The target was a predicted bacterial transcriptional regulator, possibly a single domain of it: MITEFGKALRKLRIDRGEILKTMAEKLNMTSSYLSAIECGKRNIPSDLISKLASIYDLTEEEQEILSEARDKSLTSIEIELSTNNAFKRDLALQFARKFDDMDDELAEQILKFLNHNKEE

The starting binder was a 120-residue nanobody: DVQLVESGGGLVQAGGSLGLSCAASGTISNDNDMGWYRQAPGKQREMVATSSTSGITSYADSAKGRFTISRDNAKNTVYLQMNSLKPEDTAVYYCNYALDTDGDDLVEYWGQGTQVTVSS

The predicted pose of the binder on its target:
């Protein structure tokens, strides 16, 4: 099954008149590897969007579309904990413990708080 | 119309080495990818390494530095040299043969698999 990121890559290729093989060659990877990335059978390399931006002269808007599609394709995240910050460590652990039981109203409130703090 | 015959699996102690080979026969294109995927119990099948007829190779992060893919185009055979094996490398290893289409999909053929077991 193709991921949201894979759909975004296919749209980019359609817009540029390319096929899977062409993009894979430009990225210096096999078609099999690129297909595995698009279908969620391999993790998306951290530098892939920056490589695509360079190869295809992507605008900031086009790069953001790819980044959002990558984020939608994620099934997990990891948070590297600072060894010296007890408050951030406790926050991360409590979030991890409570995430699966968090209802949508609580999640929305937390998102609003995080977005408000960032602007301030 | 492609048949794949794998060999070289077996039992090895951690830190040891194994070589896998896979010969393709039937209707073979001059332009294809061949490679190795693996599936551990309870896990999804994942790409390990792939090689194109033009000499491009791609590796999963878990394989880089330890595994080497090579191929003999005249024999339509792909090889995977696995060094520094770890118990987490235990899986059924599948040979894959893939053809590009005129679009975004591949035509894929799979071997029956060969068991690799790495004891601690």
């Amino acid at each position: 099954m193709i991921t949201e990121f894979g759909k975004a890559l296919r749209k980019l290729r359609i817009d540029r008149g390319e096929i899977l093989k062409t993009m894979a060659e430009k990225l210096n990877m096999t078609s099999s590897y690129l297909s595995a990335i698009e279908c969620g059978k391999r993790n998306i390399p951290s530098d892939l969007i920056s490589k695509l931006a360079s190869i295809y002269d992507l605008t900031e808007e086009e790069q953001e579309i790819l980044s959002e599609a990558r984020d939608k394709s994620l099934t997990s995240i990891e948070i590297e904990l600072s060894t010296n910050n007890a408050f951030k460590r406790d926050l991360a652990l409590q979030f991890a413990r409570k995430f699966d039981d968090m209802d949508d109203e609580l999640a929305e409130q937390i998102l609003k708080f995080l977005n408000h703090n960032k602007e301030e | 119309d492609v048949q794949l015959v794998e060999s070289g699996g077996g039992l090895v102690q951690a830190g040891g080495s194994l070589g896998l080979s896979c010969a393709a026969s039937g209707t073979i294109s001059n332009d294809n990818d061949m490679g190795w995927y693996r599936q551990a119990p309870g896990k999804q099948r994942e790409m390990v390494a792939t090689s194109s007829t033009s000499g491009i190779t791609s590796y999963a992060d878990s394989a880089k530095g330890r595994f080497t893919i090579s191929r003999d185009n005249a024999k339509n055979t792909v090889y995977l040299q696995m060094n520094s094996l770890k118990p987490e490398d235990t899986a059924v290893y599948y040979c894959n043969y893939a053809l590009d289409t005129d679009g975004d999909d591949l035509v894929e053929y799979w071997g029956q698999g060969t068991q690799v077991t790495v004891s601690s």

The site comprised target residues in helices, including Arg10, Arg13, Leu20, Lys21 and Ser31 to Tyr33, and in loops, including Ile19, Met29, Thr30 and Arg42. Numbering runs sequentially along each chain, without an antibody scheme, and every change was made in the binder. All structures were computer models, and the effects on binding were predicted from them, never measured.

The starting design was the first baseline, and the first mutant put asparagine in place of Asp33 in CDR1 and valine in place of Ala98 in CDR3. Asp33 had hydrogen-bonded to the backbone of target Ser31 and Ser32 and to the side chain of Ser32, a residue Ala98 only grazed. The changes greatly reduced predicted binding. No reliable bound arrangement emerged. A carboxylate accepts hydrogen bonds from backbone NH groups better than a neutral amide does, making position 33 the likelier cause.

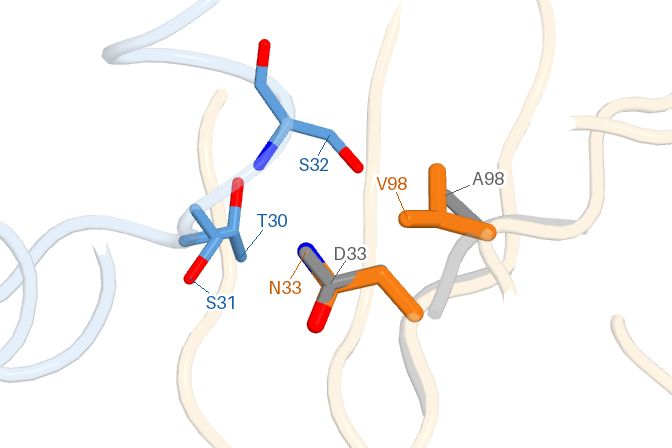
Asn33 and Val98 overlaid on the baseline pose near target Thr30, Ser31 and Ser32, with old side chains gray, new ones orange and target residues blue. Here and below, any dashes link polar atoms that lie close in one sampled model; the description keeps to bonds found in a majority of the models.

Next came serine in place of Asp33, with aspartate in place of Ser52, a CDR2 residue that brushed target Thr30. This mutant was expected to bind far less tightly than the baseline. Its placement was uncertain, but an acid at 52 apparently could not stand in for the one at 33.

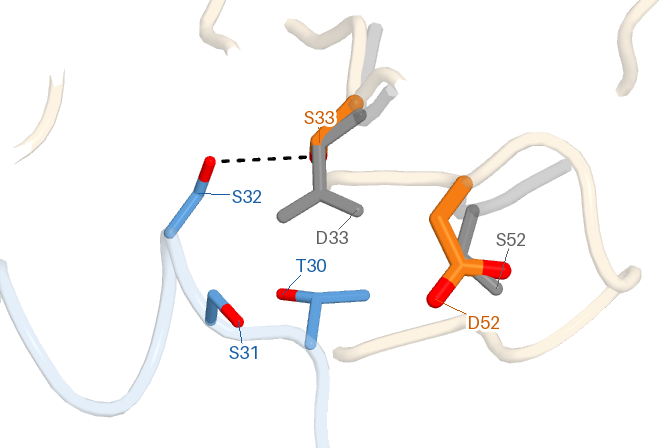
Ser33 and Asp52 near target Thr30, Ser31 and Ser32.

Valine in place of Thr57 was paired with asparagine in place of Gly103. Thr57, in CDR2, had hardly reached target Thr30, while Gly103, in CDR3, shared a backbone hydrogen bond with target Leu20. Predicted binding was on par with the baseline, which was kept. Neither new residue held a steady contact, and binder Asp104 and Asp105 let go of target Arg10. The contacts did not explain why these losses cost so little.

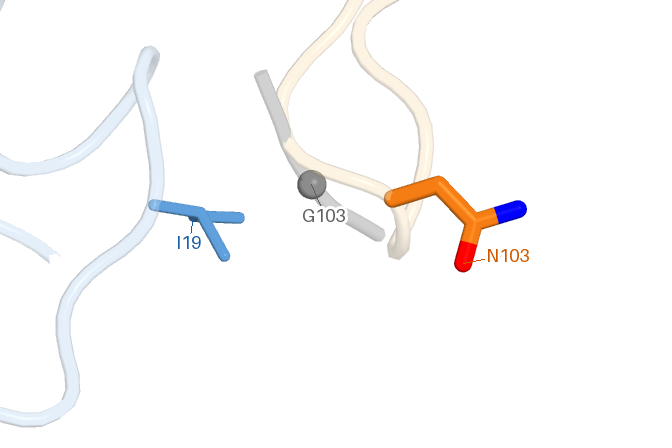
Asparagine in place of Gly103, near target Ile19.

Another mutant had glutamate in place of Asp33, arginine in place of Gly103 and phenylalanine in place of Leu106. Beyond the hydrogen bonds at 33 and 103, this involved a CDR3 leucine resting against target Leu20, Ser31, Ser32 and Ser35. Predicted binding fell steeply, and no convincing complex was found. The larger CDR3 side chains may have crowded the interface, although the three effects could not be separated.

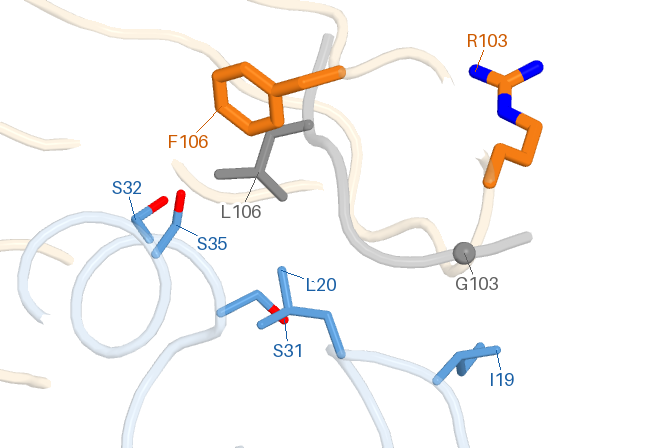
Phe106 and Arg103 overlaid on the baseline pose near target Ile19, Leu20, Ser31, Ser32 and Ser35.

In CDR2, serine in place of Thr57 accompanied valine in place of Ser58. Thr57 was peripheral, whereas Ser58 had hydrogen-bonded to the backbone of target Thr30 and leaned on Tyr33. The mutant was expected to bind less tightly than the baseline. Val58 still met target Tyr33, and binder Asp100 gained contact with target Leu20, but valine has no hydroxyl, and the lost hydrogen bond probably mattered more.

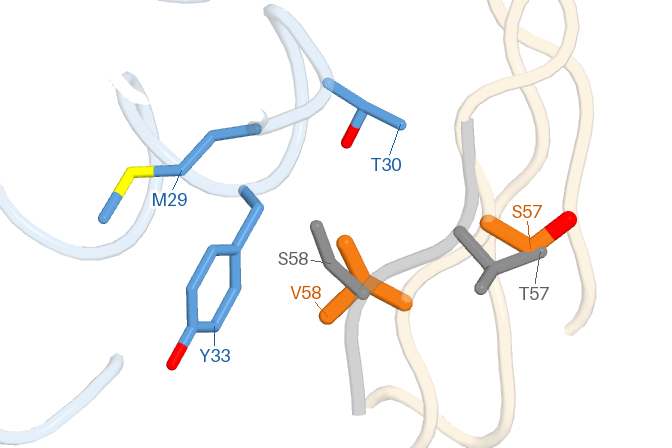
Val58 and Ser57 near target Met29, Thr30 and Tyr33.

Glycine then went in place of both Asp31 and Asp33, with lysine in place of Asp104. While Asp33 held the target serines, Asp31 had formed a salt bridge with target Lys21, and Asp104 had bridged to target Arg13 and touched Arg10. Computed binding was far weaker than the baseline's, with no dependable pose. Removing three acids and adding a positive charge probably suited this basic site poorly.

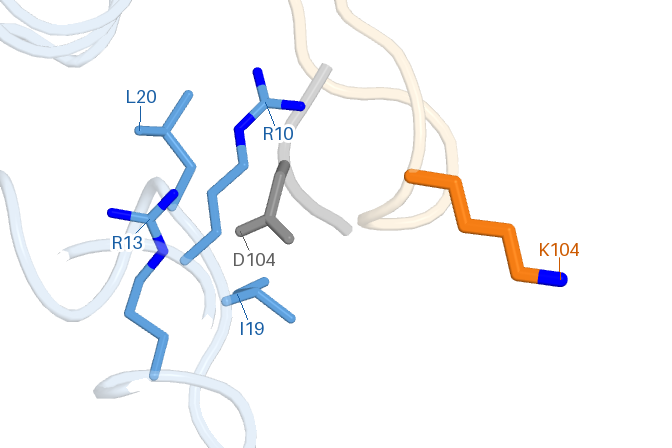
Lys104 overlaid on the baseline pose near target Arg10, Arg13, Ile19 and Leu20.

Glutamate in place of both Asp33 and Asp104 lengthened the acids facing the target's serines and arginines, respectively. This improved predicted binding, and the mutant became the baseline. Glu33 kept the earlier hydrogen bonds, added one to the side chain of target Ser31 and lay against Thr30 and Ser31. Glu104 bridged to both target Arg10 and Arg13, though near the like charge of Glu38. The extra reach seemingly outweighed binder Asp100 losing its hold on target Lys21 and Ser31.

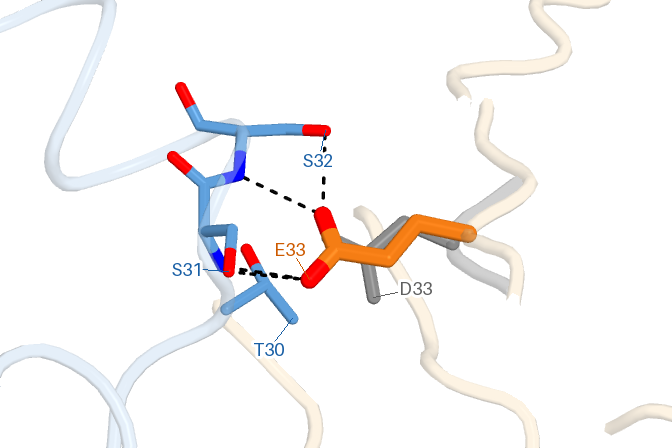
Glutamate in place of Asp33, near target Thr30, Ser31 and Ser32.

Isoleucine in place of Ser51, in CDR2, came with glutamine in place of Asp100, in CDR3. The old residues only skimmed target Thr30 and Lys21, respectively. The mutant was expected to bind more tightly than the baseline, and both changes were carried forward. Ile51 stayed marginal, while Gln100 lay along target Ile19, Leu20 and Lys21 and hydrogen-bonded to the Lys21 backbone. The longer, neutral amide plausibly helped, though Ile51 might also have shaped its loop.

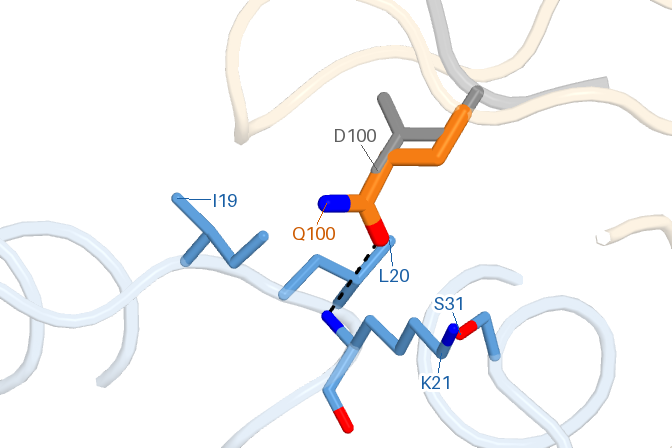
Glutamine in place of Asp100, near target Ile19, Leu20, Lys21 and Ser31.

Valine in place of the marginal Ile51 was combined with tyrosine in place of Asp105, a CDR3 salt-bridge partner of target Arg10. Modelled binding was far weaker than the baseline's, and the binder could not be placed reliably. That bridge had vanished harmlessly in the Asn103 mutant, so tyrosine's bulk or the loss of negative charge may have mattered more than the pairing itself.

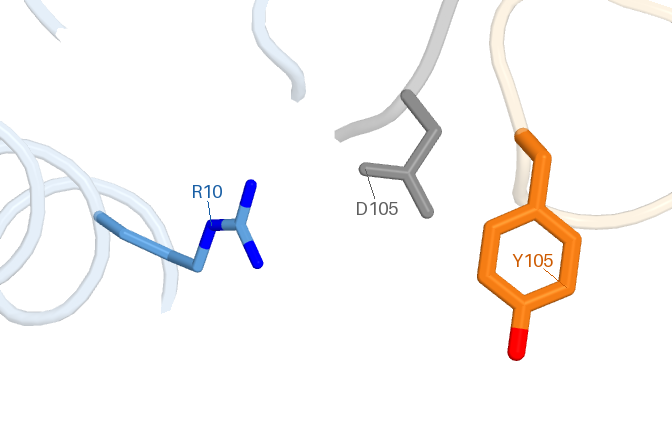
Tyr105 overlaid on the baseline pose near target Arg10.

Within CDR3, valine went in place of Thr101, which had no lasting contact, and aspartate in place of Glu104, which bridged to target Arg10 and Arg13. This did essentially nothing to predicted binding, and the baseline stood. Val101 stayed out of contact, Asp104 traded the Arg10 bridge for a hydrogen bond through its own backbone, and binder Gln100 stopped resting on target Lys21. Either acid apparently served at 104, hinting that the earlier gain owed more to Glu33.

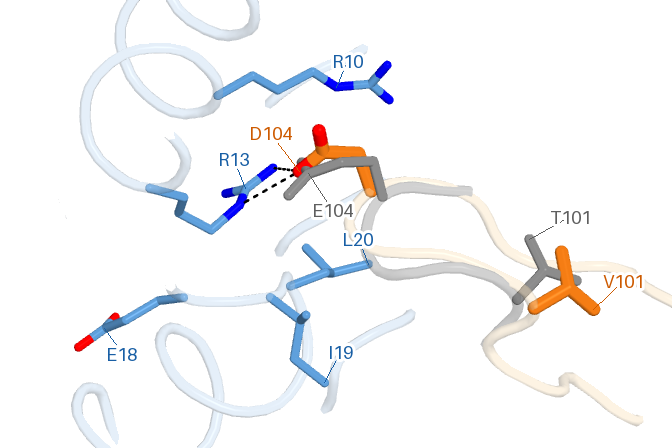
Asp104 and Val101 near target Arg10, Arg13, Glu18, Ile19 and Leu20.

The next mutant had threonine in place of Ser29 in CDR1, and alanine in place of Gly103 and glutamate in place of Val107 in CDR3. Only Gly103 had engaged the target steadily, at Leu20. Binding was expected to be tighter, and this became the baseline. Ala103 kept the backbone bond and added contact with target Ile19, while binder Thr50 and Gln100 lost some packing against target Ser32 and Lys21. A methyl meeting a hydrophobic neighbour was one likely benefit. Neither Thr29 nor Glu107 made steady contact, but the added charge could have helped from a distance.

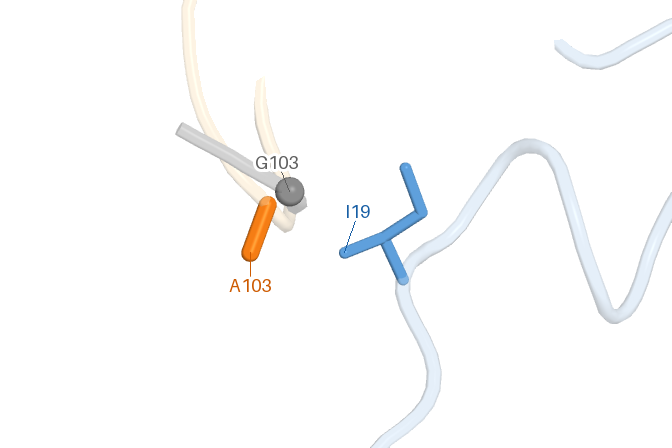
Alanine in place of Gly103, near target Ile19.

Arginine in place of Gln100 and tryptophan in place of Glu104 altered the residues holding the target's Lys21 backbone and its arginine pair. Predicted binding was much weaker than the baseline's. Arg100 touched target Ile19 but brought a positive charge close to Lys21. Trp104 lay against target Arg10 and Ile14, with a backbone hydrogen bond to Arg10 but no salt bridges. The new packing probably could not repay the poorer charge match.

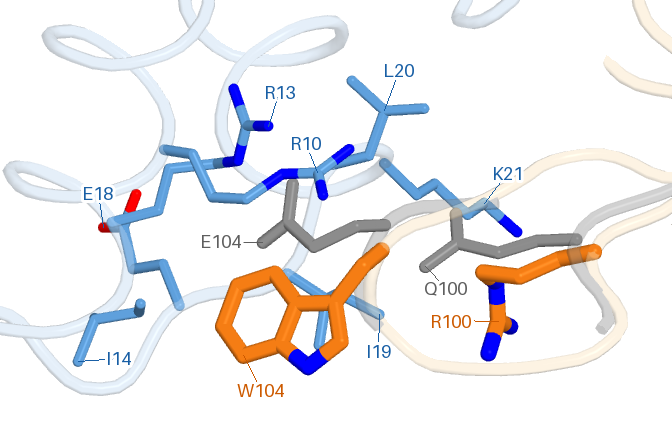
Trp104 and Arg100 near target Arg10, Arg13, Ile14, Ile19 and Lys21.

Tyrosine in place of Ser58 came with arginine in place of Tyr59 and leucine in place of Ala103. Ser58 had held target Thr30 and Tyr33, its CDR2 neighbour had grazed target Tyr33 and Arg42, and Ala103 had met target Ile19 and Leu20. Together the changes reduced predicted binding. Tyr58 kept the Tyr33 contact and hydrogen-bonded to Arg42 instead of Thr30, while Arg59 and Leu103 found no steady partners. As with Val58, losing the Thr30 bond was a plausible cost, and leucine may have been too large at 103.

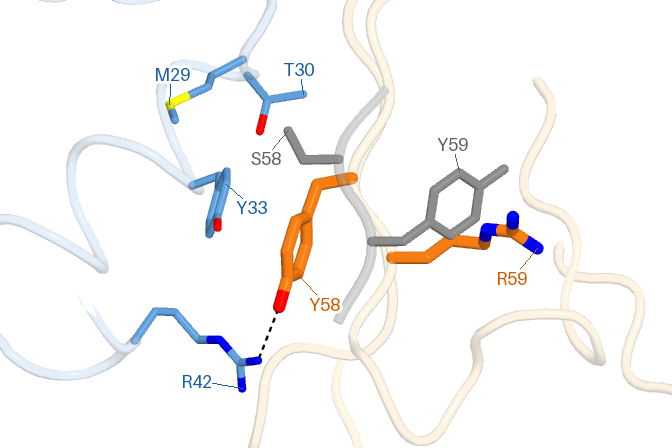
Tyr58 and Arg59 near target Met29, Thr30, Tyr33 and Arg42.

Alanine in place of Ile51 and isoleucine in place of Tyr59 changed two CDR2 residues on the fringe of target Thr30, Tyr33 and Arg42. The mutant was expected to bind less tightly than the baseline. Ala51 still brushed target Thr30, and Ile59 target Tyr33, so the contacts offered little explanation. Support for the loop may have suffered.

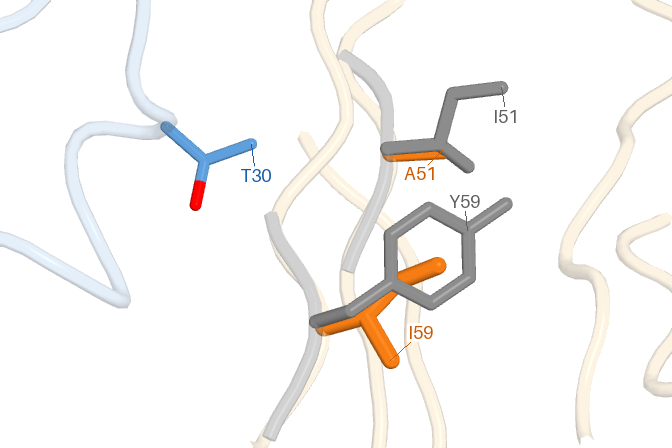
Ile59 and Ala51 near target Thr30.

Asparagine in place of Ser58 was joined by lysine in place of both Ala103 and Leu106. Ser58 had engaged target Thr30 and Tyr33, while the two CDR3 residues together covered target Ile19, Leu20, Ser31 and Ser32. Modelled binding was much weaker than the baseline's, and no settled complex emerged. Long, positive side chains probably fitted badly on a partly hydrophobic patch flanked by basic residues, though Asn58 could have added to the loss.

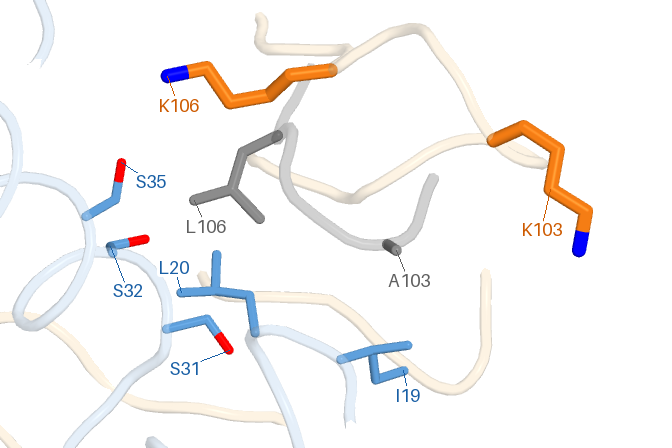
Lys106 and Lys103 overlaid on the baseline pose near target Ile19, Leu20, Ser31, Ser32 and Ser35.

In CDR1, tryptophan went in place of Asp31, the partner of target Lys21, and asparagine in place of Glu33, which hydrogen-bonded to target Ser31 and Ser32. The changes sharply reduced computed binding and left no trustworthy pose. This again suggested a need for an acid at 33, although the lost salt bridge and added bulk at 31 could have contributed.

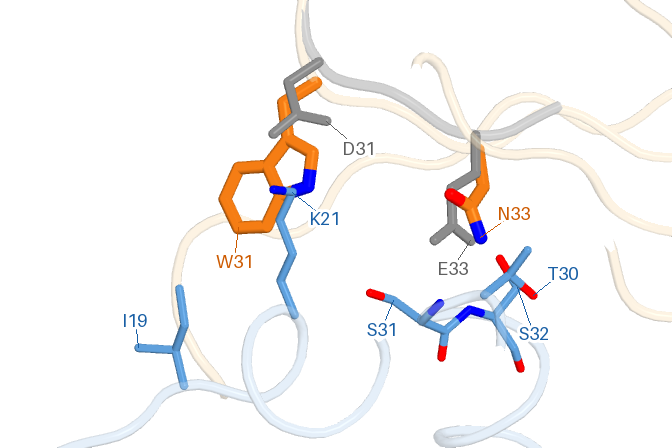
Asn33 and Trp31 overlaid on the baseline pose near target Ile19, Lys21, Thr30, Ser31 and Ser32.

The best design overall carried Thr29, Glu33, Ile51, Gln100, Ala103, Glu104 and Glu107. Its interface was modelled with confidence, and it was predicted to bind far better than the starting nanobody. Its sequence was: DVQLVESGGGLVQAGGSLGLSCAASGTITNDNEMGWYRQAPGKQREMVATISTSGITSYADSAKGRFTISRDNAKNTVYLQMNSLKPEDTAVYYCNYALQTDAEDLEEYWGQGTQVTVSS

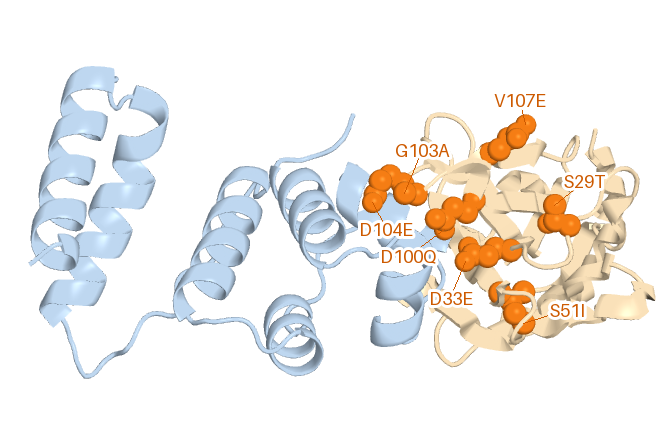
The whole final complex, with the target pale blue, the binder pale orange and the side chains that differ from the start as orange spheres.

The predictions favored a binder that met this basic site with acids. Binder position 33 appeared to need a carboxylate, preferably glutamate, to hydrogen-bond with target Ser31 and Ser32. Binder Asp31 paired with target Lys21, while Asp105 and either acid at 104 faced the patch formed by target Arg10 and Arg13. Around these, the models favored serine at 58 for the target Thr30 backbone, glutamine at 100 for the target Lys21 backbone, a small alanine at 103 beside target Ile19, and leucine at 106 against target Leu20. Binder Met47, Thr50 and Ile56 also made contacts but were never varied. The predictions argued against removing the acid at 33, adding positive charge to the contacting part of CDR3, and placing bulky side chains at 31, 58 or 103 to 106. Because every mutant combined changes, each of these single-position preferences remained an inference.